These notes follow a series of changes to an antibody Fv (VH and VL) directed at an EexN family lipoprotein from Enterobacterales; the sequence shown may be only one domain of it. All the structures and outcomes below come from model predictions, and none has been tested by experiment. Binder residues carry the prefix H: or L:, target residues carry none, and numbering simply runs along each chain.

Target: MKKSIYLISAVVLAISITACKEQKSEAWYKDHPTETYNTYSDCLKSGESSDNCEFSYRAAKMFARSDNPEISNKFTELFNKKDEIRKQLTN

Starting design: VH: QVQLLESGGGLVQPGRSLRLSCAASGFTLSDYEMHWVRQPPGKGLEWVSGSNNDGSNTVYADSVKGRFTISRDSAKNSLHLQMNSLRVEDTALYYCAKTDTRYVEDIGYESYFGIWGQGTMVTVSS VL: AIRMTQSPSSLSASVGDRVTITCRASQSVNSELNWYQQKPGKAPNLLIYAATILQSGVPSRFSGSGSGTDFTLTISSLQPEDFATYYCQQDKSKYITFGGGTKVEIK

The site on the target is mostly helical and rich in positive charge: Lys30, Lys61, Arg65 and Lys82 all lie within it. Among them sit the aromatic Tyr57, the greasy Met62 and a few acids, with a small polar loop, Gly47 to Ser50, at one side. In the starting model, H:Glu33 forms a salt bridge with the target's Arg65, H:Asp54 with Lys30, H:Glu110 with Lys82, and L:Glu32 with Lys61 and Lys82. H:Tyr109 lies in the middle, against the target's Ser49, Cys53, Glu54 and Tyr57. For each mutant, ask what the old side chain does and whether the new one can do it too.

The first mutant is H:Tyr103→Arg + L:Lys92→Glu, and it is predicted to impair binding severely, so the running best is still the starting design. H:Arg103 keeps what H:Tyr103 had, a hydrogen bond to the backbone of the target's Gly47 and contact with Ser49. L:Glu92, in CDR-L3, loses the hydrogen bond that L:Lys92 makes to Asn80. Nearby, L:Glu32 gives up its salt bridge with Lys61. These losses point the right way but hardly account for so large a drop, and the two mutations cannot be separated.

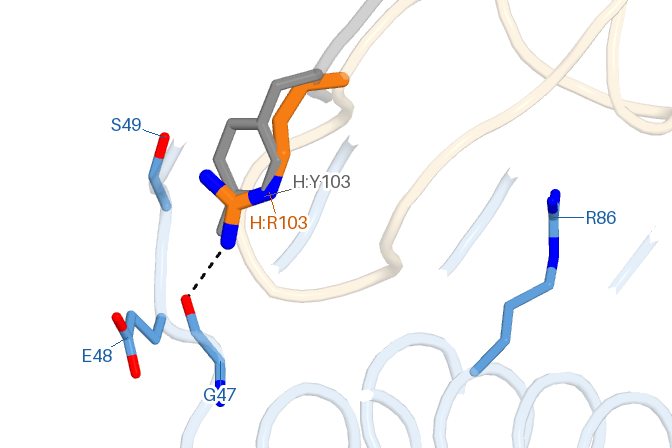
Heavy-chain Tyr103→Arg beside the target's Gly47, Glu48, Ser49 and Arg86, with the old side chain in gray, the new one in orange and the target in blue. Only one of the repeated predictions is pictured each time, with dashes for its possible hydrogen bonds; the description keeps to bonds found in a majority of the models.

Next comes H:Tyr109→Lys alone, in CDR-H3. This is computed to be strongly unfavorable, and the running best does not change. H:Tyr109 lies against Ser49, Cys53, Glu54 and Tyr57 of the target, its side chain hydrogen-bonds to the backbone of Ser50, and its own backbone hydrogen-bonds to Lys82. For the lysine mutant the model gives no placement that can be trusted, so its new contacts cannot be read. A likely reason for the drop is the loss of the aromatic ring, which a flexible, charged chain does not replace.

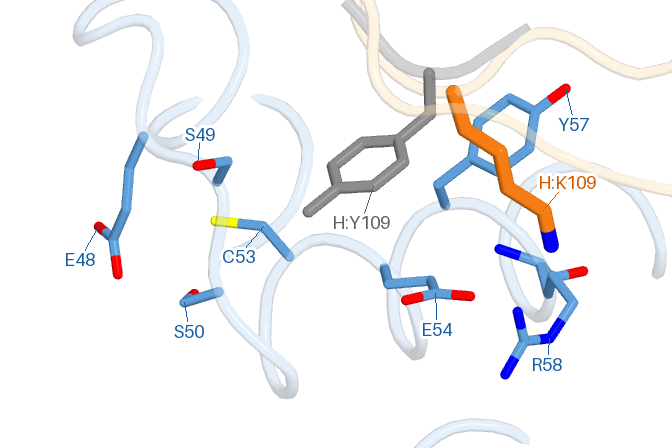
Heavy-chain Tyr109→Lys, laid onto the earlier design's pose, near the target's Glu48, Ser49, Ser50, Cys53, Glu54, Tyr57 and Arg58.

The mutant H:Ser111→Asp + L:Lys92→Phe outperforms the running best in silico and replaces it. H:Ser111 offers the target only a hydrogen bond to Tyr57. H:Asp111 keeps that bond, lies against the same ring and adds a salt bridge with Lys61, a natural partner for an acid. L:Phe92 touches Phe79 and Asn80 only lightly. H:Glu33 now also pairs with Lys61, while L:Glu32 no longer does. The new acid is a plausible source of the gain, but L:Phe92 arrives with it, so the credit stays shared.

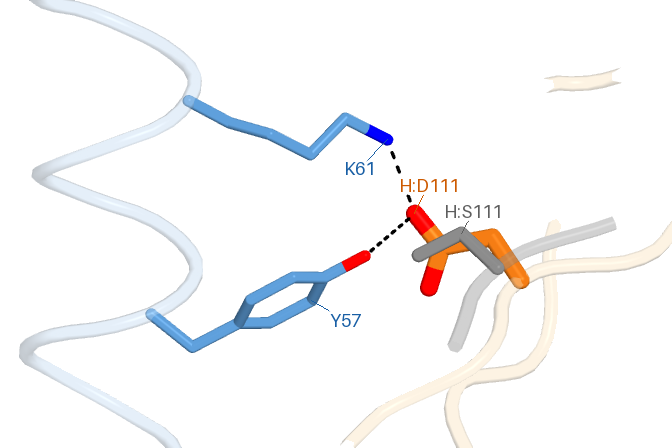
Heavy-chain Ser111→Asp beside the target's Tyr57 and Lys61.

On that background, H:Asn52→Asp is tried by itself in CDR-H2. The modelled interface improves, and the mutation is carried forward. H:Asn52 has only slight contact with the target's Lys30 and Met62; H:Asp52 forms a salt bridge with Lys30. The inference is simple: a negative side chain suits a lysine better than a neutral one of similar size. Because this is a single mutation, the predicted gain belongs to it.

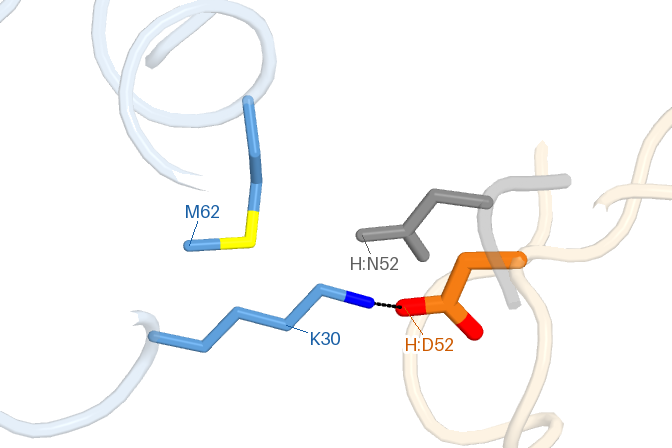
Heavy-chain Asn52→Asp beside the target's Lys30 and Met62.

A triple mutant follows: H:Asn53→Phe + H:Ile107→Arg + H:Glu110→Phe. It is predicted to impair binding, and the running best stands. H:Asn53 hydrogen-bonds to the target's Glu26 and Lys30, whereas H:Phe53 only lies against them and Ala27. H:Ile107 rests on Arg86; H:Arg107 has slight contact with Lys82 and Arg86, both of its own charge. H:Glu110 loses its salt bridge with Lys82 when it becomes phenylalanine. Polar and charged pairings are given up in a polar, charged region, which probably hurts, though no single mutation can be blamed.

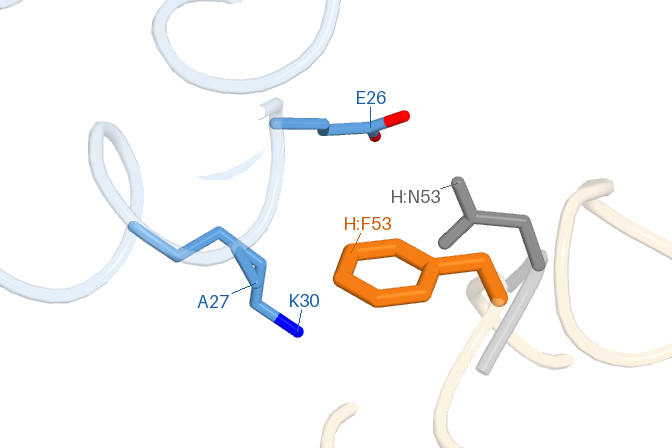
Heavy-chain Asn53→Phe beside the target's Glu26, Ala27 and Lys30.

H:Asp111→Leu now tests the aspartate on its own, and it underperforms the running best in silico, so H:Asp111 is kept. The aspartate hydrogen-bonds to the target's Tyr57 and pairs with Lys61. Leucine still lies against Tyr57, and its backbone hydrogen-bonds there, but it cannot form the salt bridge. That loss is the likeliest reason. The comparison shows that aspartate is favored over leucine here; it does not show how aspartate alone compares with the original serine.

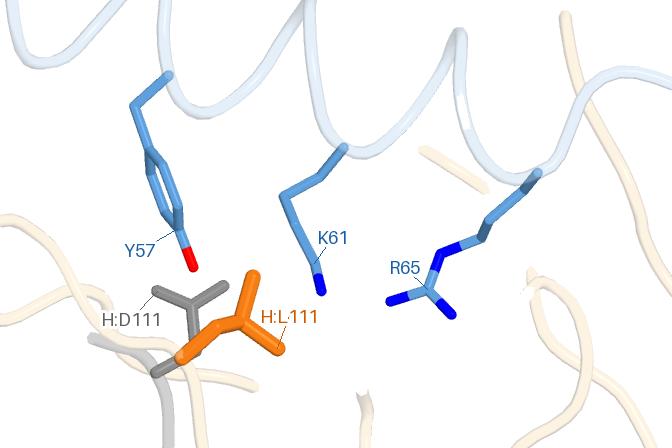
Heavy-chain Asp111→Leu beside the target's Tyr57, Lys61 and Arg65.

In CDR-L1, L:Ser31→Asp is computed to be unfavorable and is not kept. L:Ser31 hydrogen-bonds to both Asp83 and Arg86 of the target. L:Asp31 gains salt bridges with Lys82 and Arg86, yet it also brings its negative charge close to that of Asp83. Repulsion between the two acids may outweigh the new pairings. An acid is not automatically an improvement on a positive surface; the target's own acids matter too.

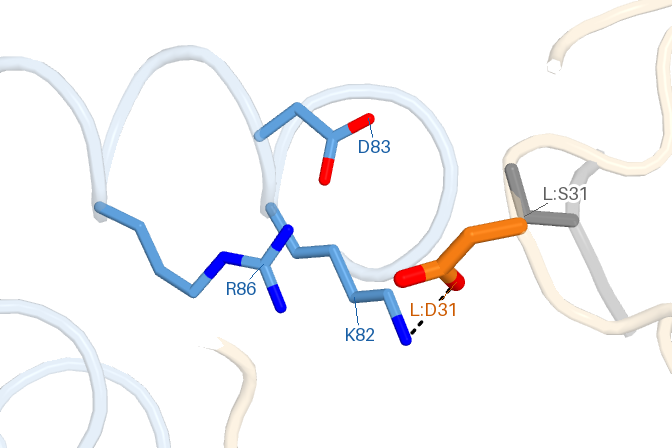
Light-chain Ser31→Asp beside the target's Lys82, Asp83 and Arg86.

Another triple mutant is H:Thr99→Ile + H:Asp106→Glu + L:Ser93→Tyr. It is predicted to improve binding and becomes the running best, with all three mutations carried forward. The contacts say little about why. Residue H:99 has no steady contact with the target before or after, H:106 goes from resting on Leu89 to a slight touch, and L:93 only grazes Arg65 in either form. The gain cannot be assigned to any one of them.

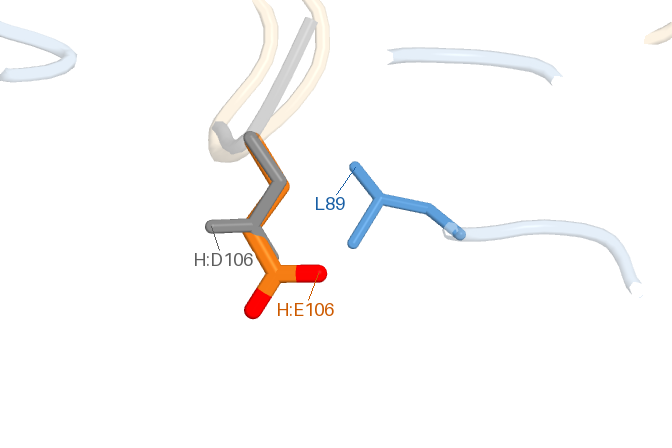
Heavy-chain Asp106→Glu beside the target's Leu89.

With H:Ile107→His + H:Asp111→Leu + L:Tyr93→Ser, the modelled interface deteriorates, and the running best is retained. H:His107 trades contact with the target's Arg86 for hydrogen bonds to Asp83 and, through its backbone, Lys82. H:Leu111 again lacks the salt bridge with Lys61, and L:Ser93 touches Arg65 as slightly as L:Tyr93 does. The missing salt bridge agrees with the earlier single mutant, but the other two changes may contribute.

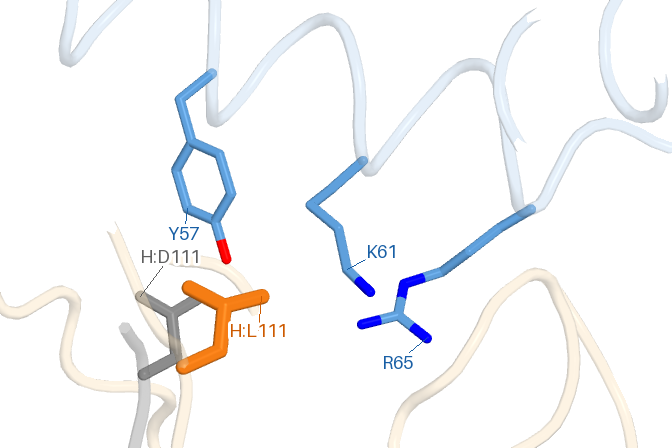
Heavy-chain Asp111→Leu, in the newer background, beside the target's Tyr57, Lys61 and Arg65.

H:Thr101→Ile + H:Ile107→Tyr + L:Glu32→Tyr is predicted to be highly damaging, and none of it is kept. H:Thr101 hydrogen-bonds to the target's Arg58, which isoleucine cannot do. H:Tyr107 reaches more of the target than isoleucine, touching Arg86, Leu89 and Thr90. L:Glu32 loses its salt bridge with Lys82, and L:Tyr32 turns to Phe79 instead. Losing a charge pair and a hydrogen bond together plausibly explains much of the drop, and the extra contact at H:107 does not rescue it.

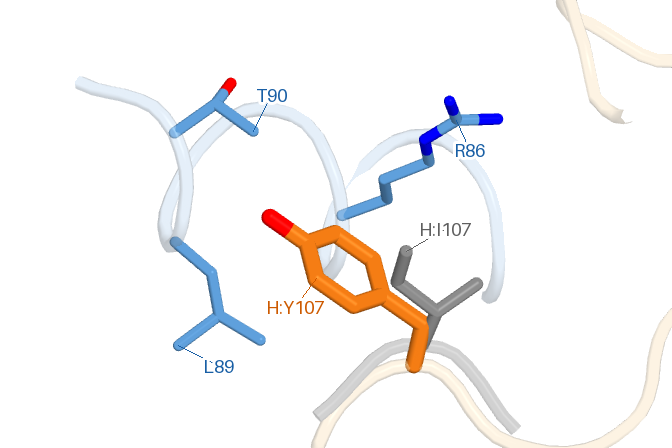
Heavy-chain Ile107→Tyr beside the target's Arg86, Leu89 and Thr90.

The pair H:Thr101→Tyr + L:Tyr93→Ala is also predicted to impair binding, leaving the running best in place. H:Tyr101 lies against the target's Tyr57 and Arg58 but loses threonine's hydrogen bond to Arg58 and its contact with Glu54. L:Ala93 gains a backbone hydrogen bond to Arg65. Elsewhere, L:Glu32 no longer pairs with Lys82. The larger ring at H:101 may disturb a position that suits a small polar side chain, though the two mutations are not separated.

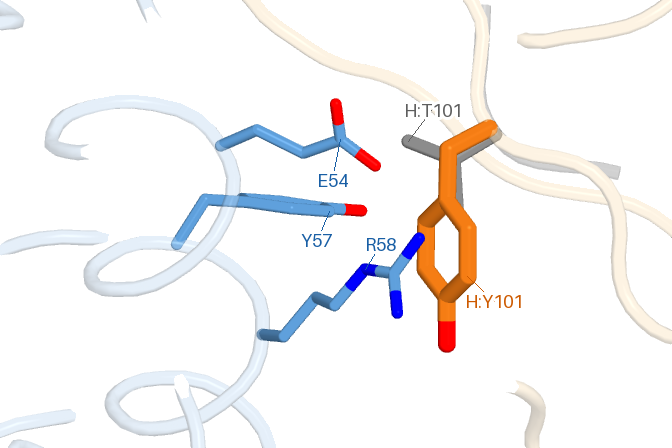
Heavy-chain Thr101→Tyr beside the target's Glu54, Tyr57 and Arg58.

L:Asn30→Phe + L:Phe92→Asp underperforms as well, and the running best keeps both original residues. L:Asn30 hydrogen-bonds to the target's Asn80, while L:Phe30 merely lies against Asn80 and Asp83. L:Phe92 has light contact with Arg65, Thr76, Phe79 and Asn80; L:Asp92 has nothing steady. A polar partner is lost at one position and a hydrophobic one at the other, a reasonable but unseparated explanation.

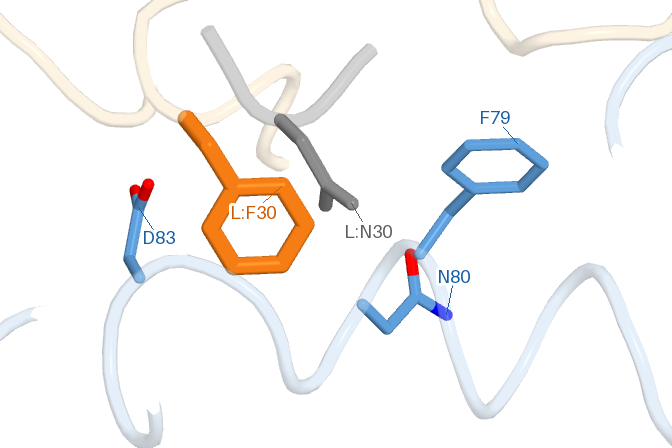
Light-chain Asn30→Phe beside the target's Phe79, Asn80 and Asp83.

H:Asp52→Arg + H:Ile107→Met is computed to be unfavorable, and H:Asp52 stays. The aspartate's salt bridge with the target's Lys30 disappears, and H:Arg52 sits near Arg65, a residue of the same charge. H:Met107 still rests on Arg86 and adds Leu89. The reversed charge at H:52 is the more likely cause, since the contacts at H:107 are not reduced.

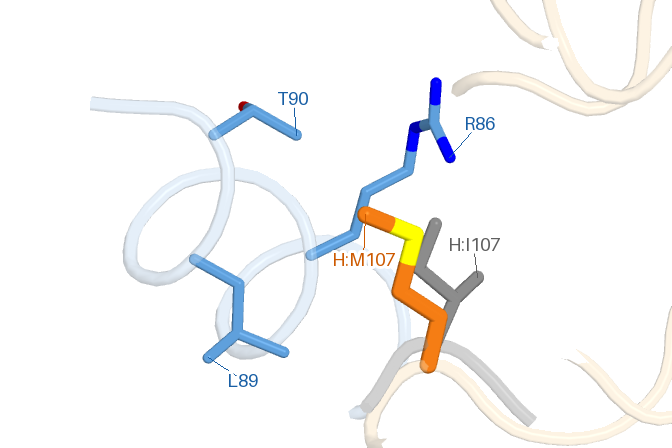
Heavy-chain Ile107→Met beside the target's Arg86, Leu89 and Thr90.

H:Ile107→Phe, tested alone, is predicted to be tolerated: it ranks about level with the running best, which is not replaced. Phenylalanine keeps the contact with the target's Arg86 and adds Thr90. One hydrophobic side chain seems to serve about as well as another.

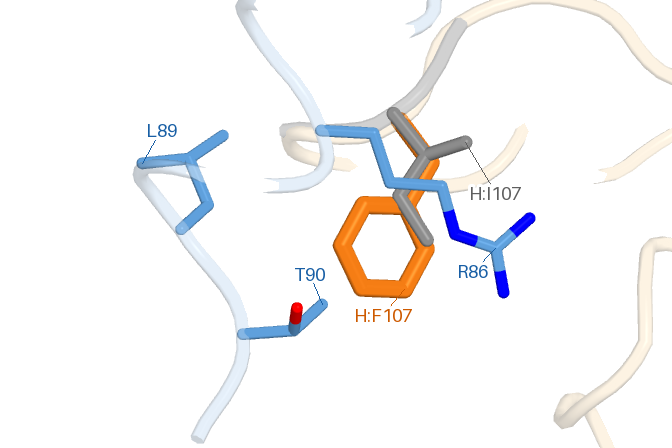
Heavy-chain Ile107→Phe beside the target's Arg86, Leu89 and Thr90.

H:Ile107→Leu, also alone, makes essentially no predicted difference, and isoleucine remains. Leucine touches the target's Arg86, Leu89 and Thr90. As with phenylalanine, the added contact brings no computed benefit.

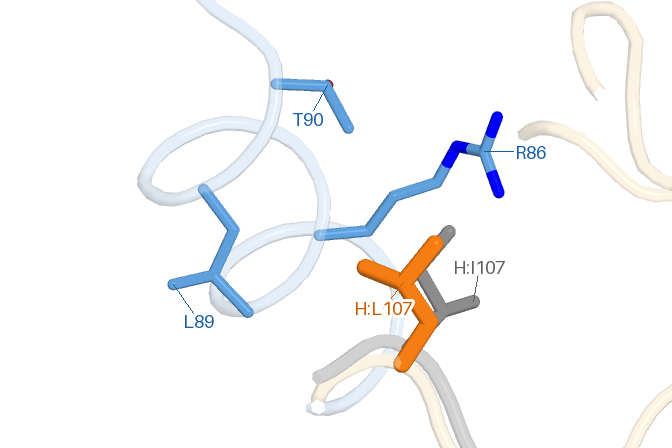
Heavy-chain Ile107→Leu beside the target's Arg86, Leu89 and Thr90.

The mutant H:Tyr109→Asn + H:Asp111→Leu + L:Lys94→Gly is predicted to be severely damaging, and the running best is unchanged. H:Asn109 keeps contact with Tyr57 and a backbone hydrogen bond to Lys82, but loses the side chain's reach to Ser50, Cys53 and Glu54. H:Leu111 gives up the salt bridge with Lys61, and L:Gly94 the one that L:Lys94 makes with Asp67. Each loss could plausibly weaken the modelled interface, and their shares are unknown.

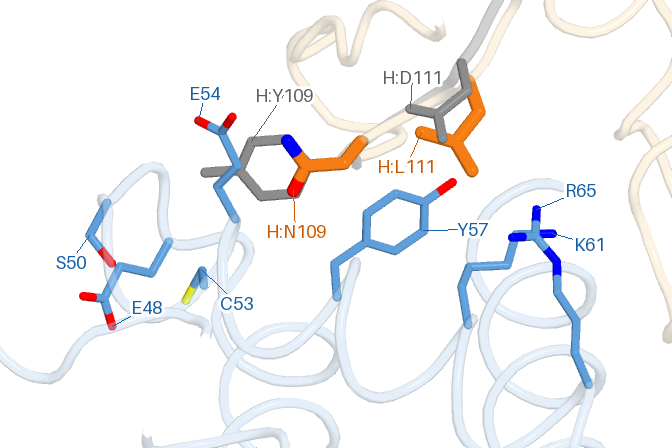
Heavy-chain Tyr109→Asn and Asp111→Leu beside the target's Glu48, Ser50, Cys53, Glu54, Tyr57, Lys61 and Arg65.

The overall best is therefore the starting design with H:Asn52→Asp, H:Thr99→Ile, H:Asp106→Glu, H:Ser111→Asp, L:Lys92→Phe and L:Ser93→Tyr. It is predicted to be far better than the start, with a confidently modelled interface.

Final design: VH: QVQLLESGGGLVQPGRSLRLSCAASGFTLSDYEMHWVRQPPGKGLEWVSGSDNDGSNTVYADSVKGRFTISRDSAKNSLHLQMNSLRVEDTALYYCAKIDTRYVEEIGYEDYFGIWGQGTMVTVSS VL: AIRMTQSPSSLSASVGDRVTITCRASQSVNSELNWYQQKPGKAPNLLIYAATILQSGVPSRFSGSGSGTDFTLTISSLQPEDFATYYCQQDFYKYITFGGGTKVEIK

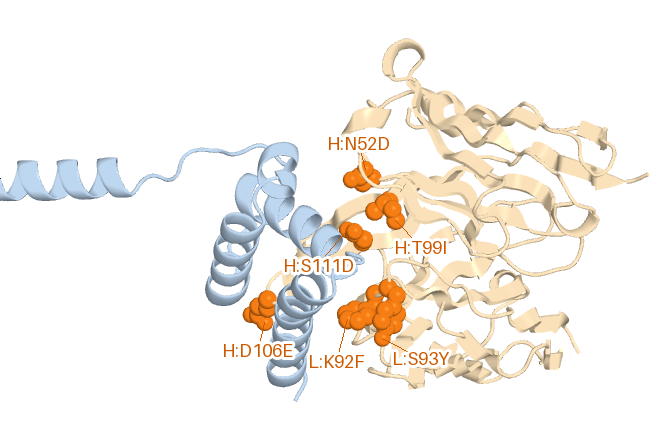
The whole final complex, with the target in pale blue, the binder in pale orange and the side chains that differ from the start as orange spheres.

What does this target want from a binder? Above all, the predictions favor acids placed opposite its lysines. The clearest case is H:52, where aspartate facing Lys30 beats asparagine on its own, and arginine appears only in a losing pair. At H:111, aspartate facing Lys61 is favored over leucine; its advantage over serine is likely but shared with L:Phe92. H:Glu110 and L:Glu32, both facing Lys82, look worth keeping, though they were replaced only alongside other changes.

The center favors an aromatic side chain: H:Tyr109 does not tolerate lysine, and asparagine there appears only in a badly losing mutant. Small polar residues seem to suit H:101, near Tyr57 and Arg58, and L:30, near Asn80, again with the doubt that comes from combined mutations. At H:107, beside Arg86, isoleucine, leucine and phenylalanine are computed to be nearly equal, so further hydrophobic swaps there promise little. At L:92, phenylalanine belongs to a winning pair, while both acids appear in losing ones.

The predictions advise against putting positive charge near the target's lysines and arginines, trading salt bridges for greasy contact, or adding an acid at L:31, where Asp83 is close by. More contact is not in itself a better interface; the kind of contact matters.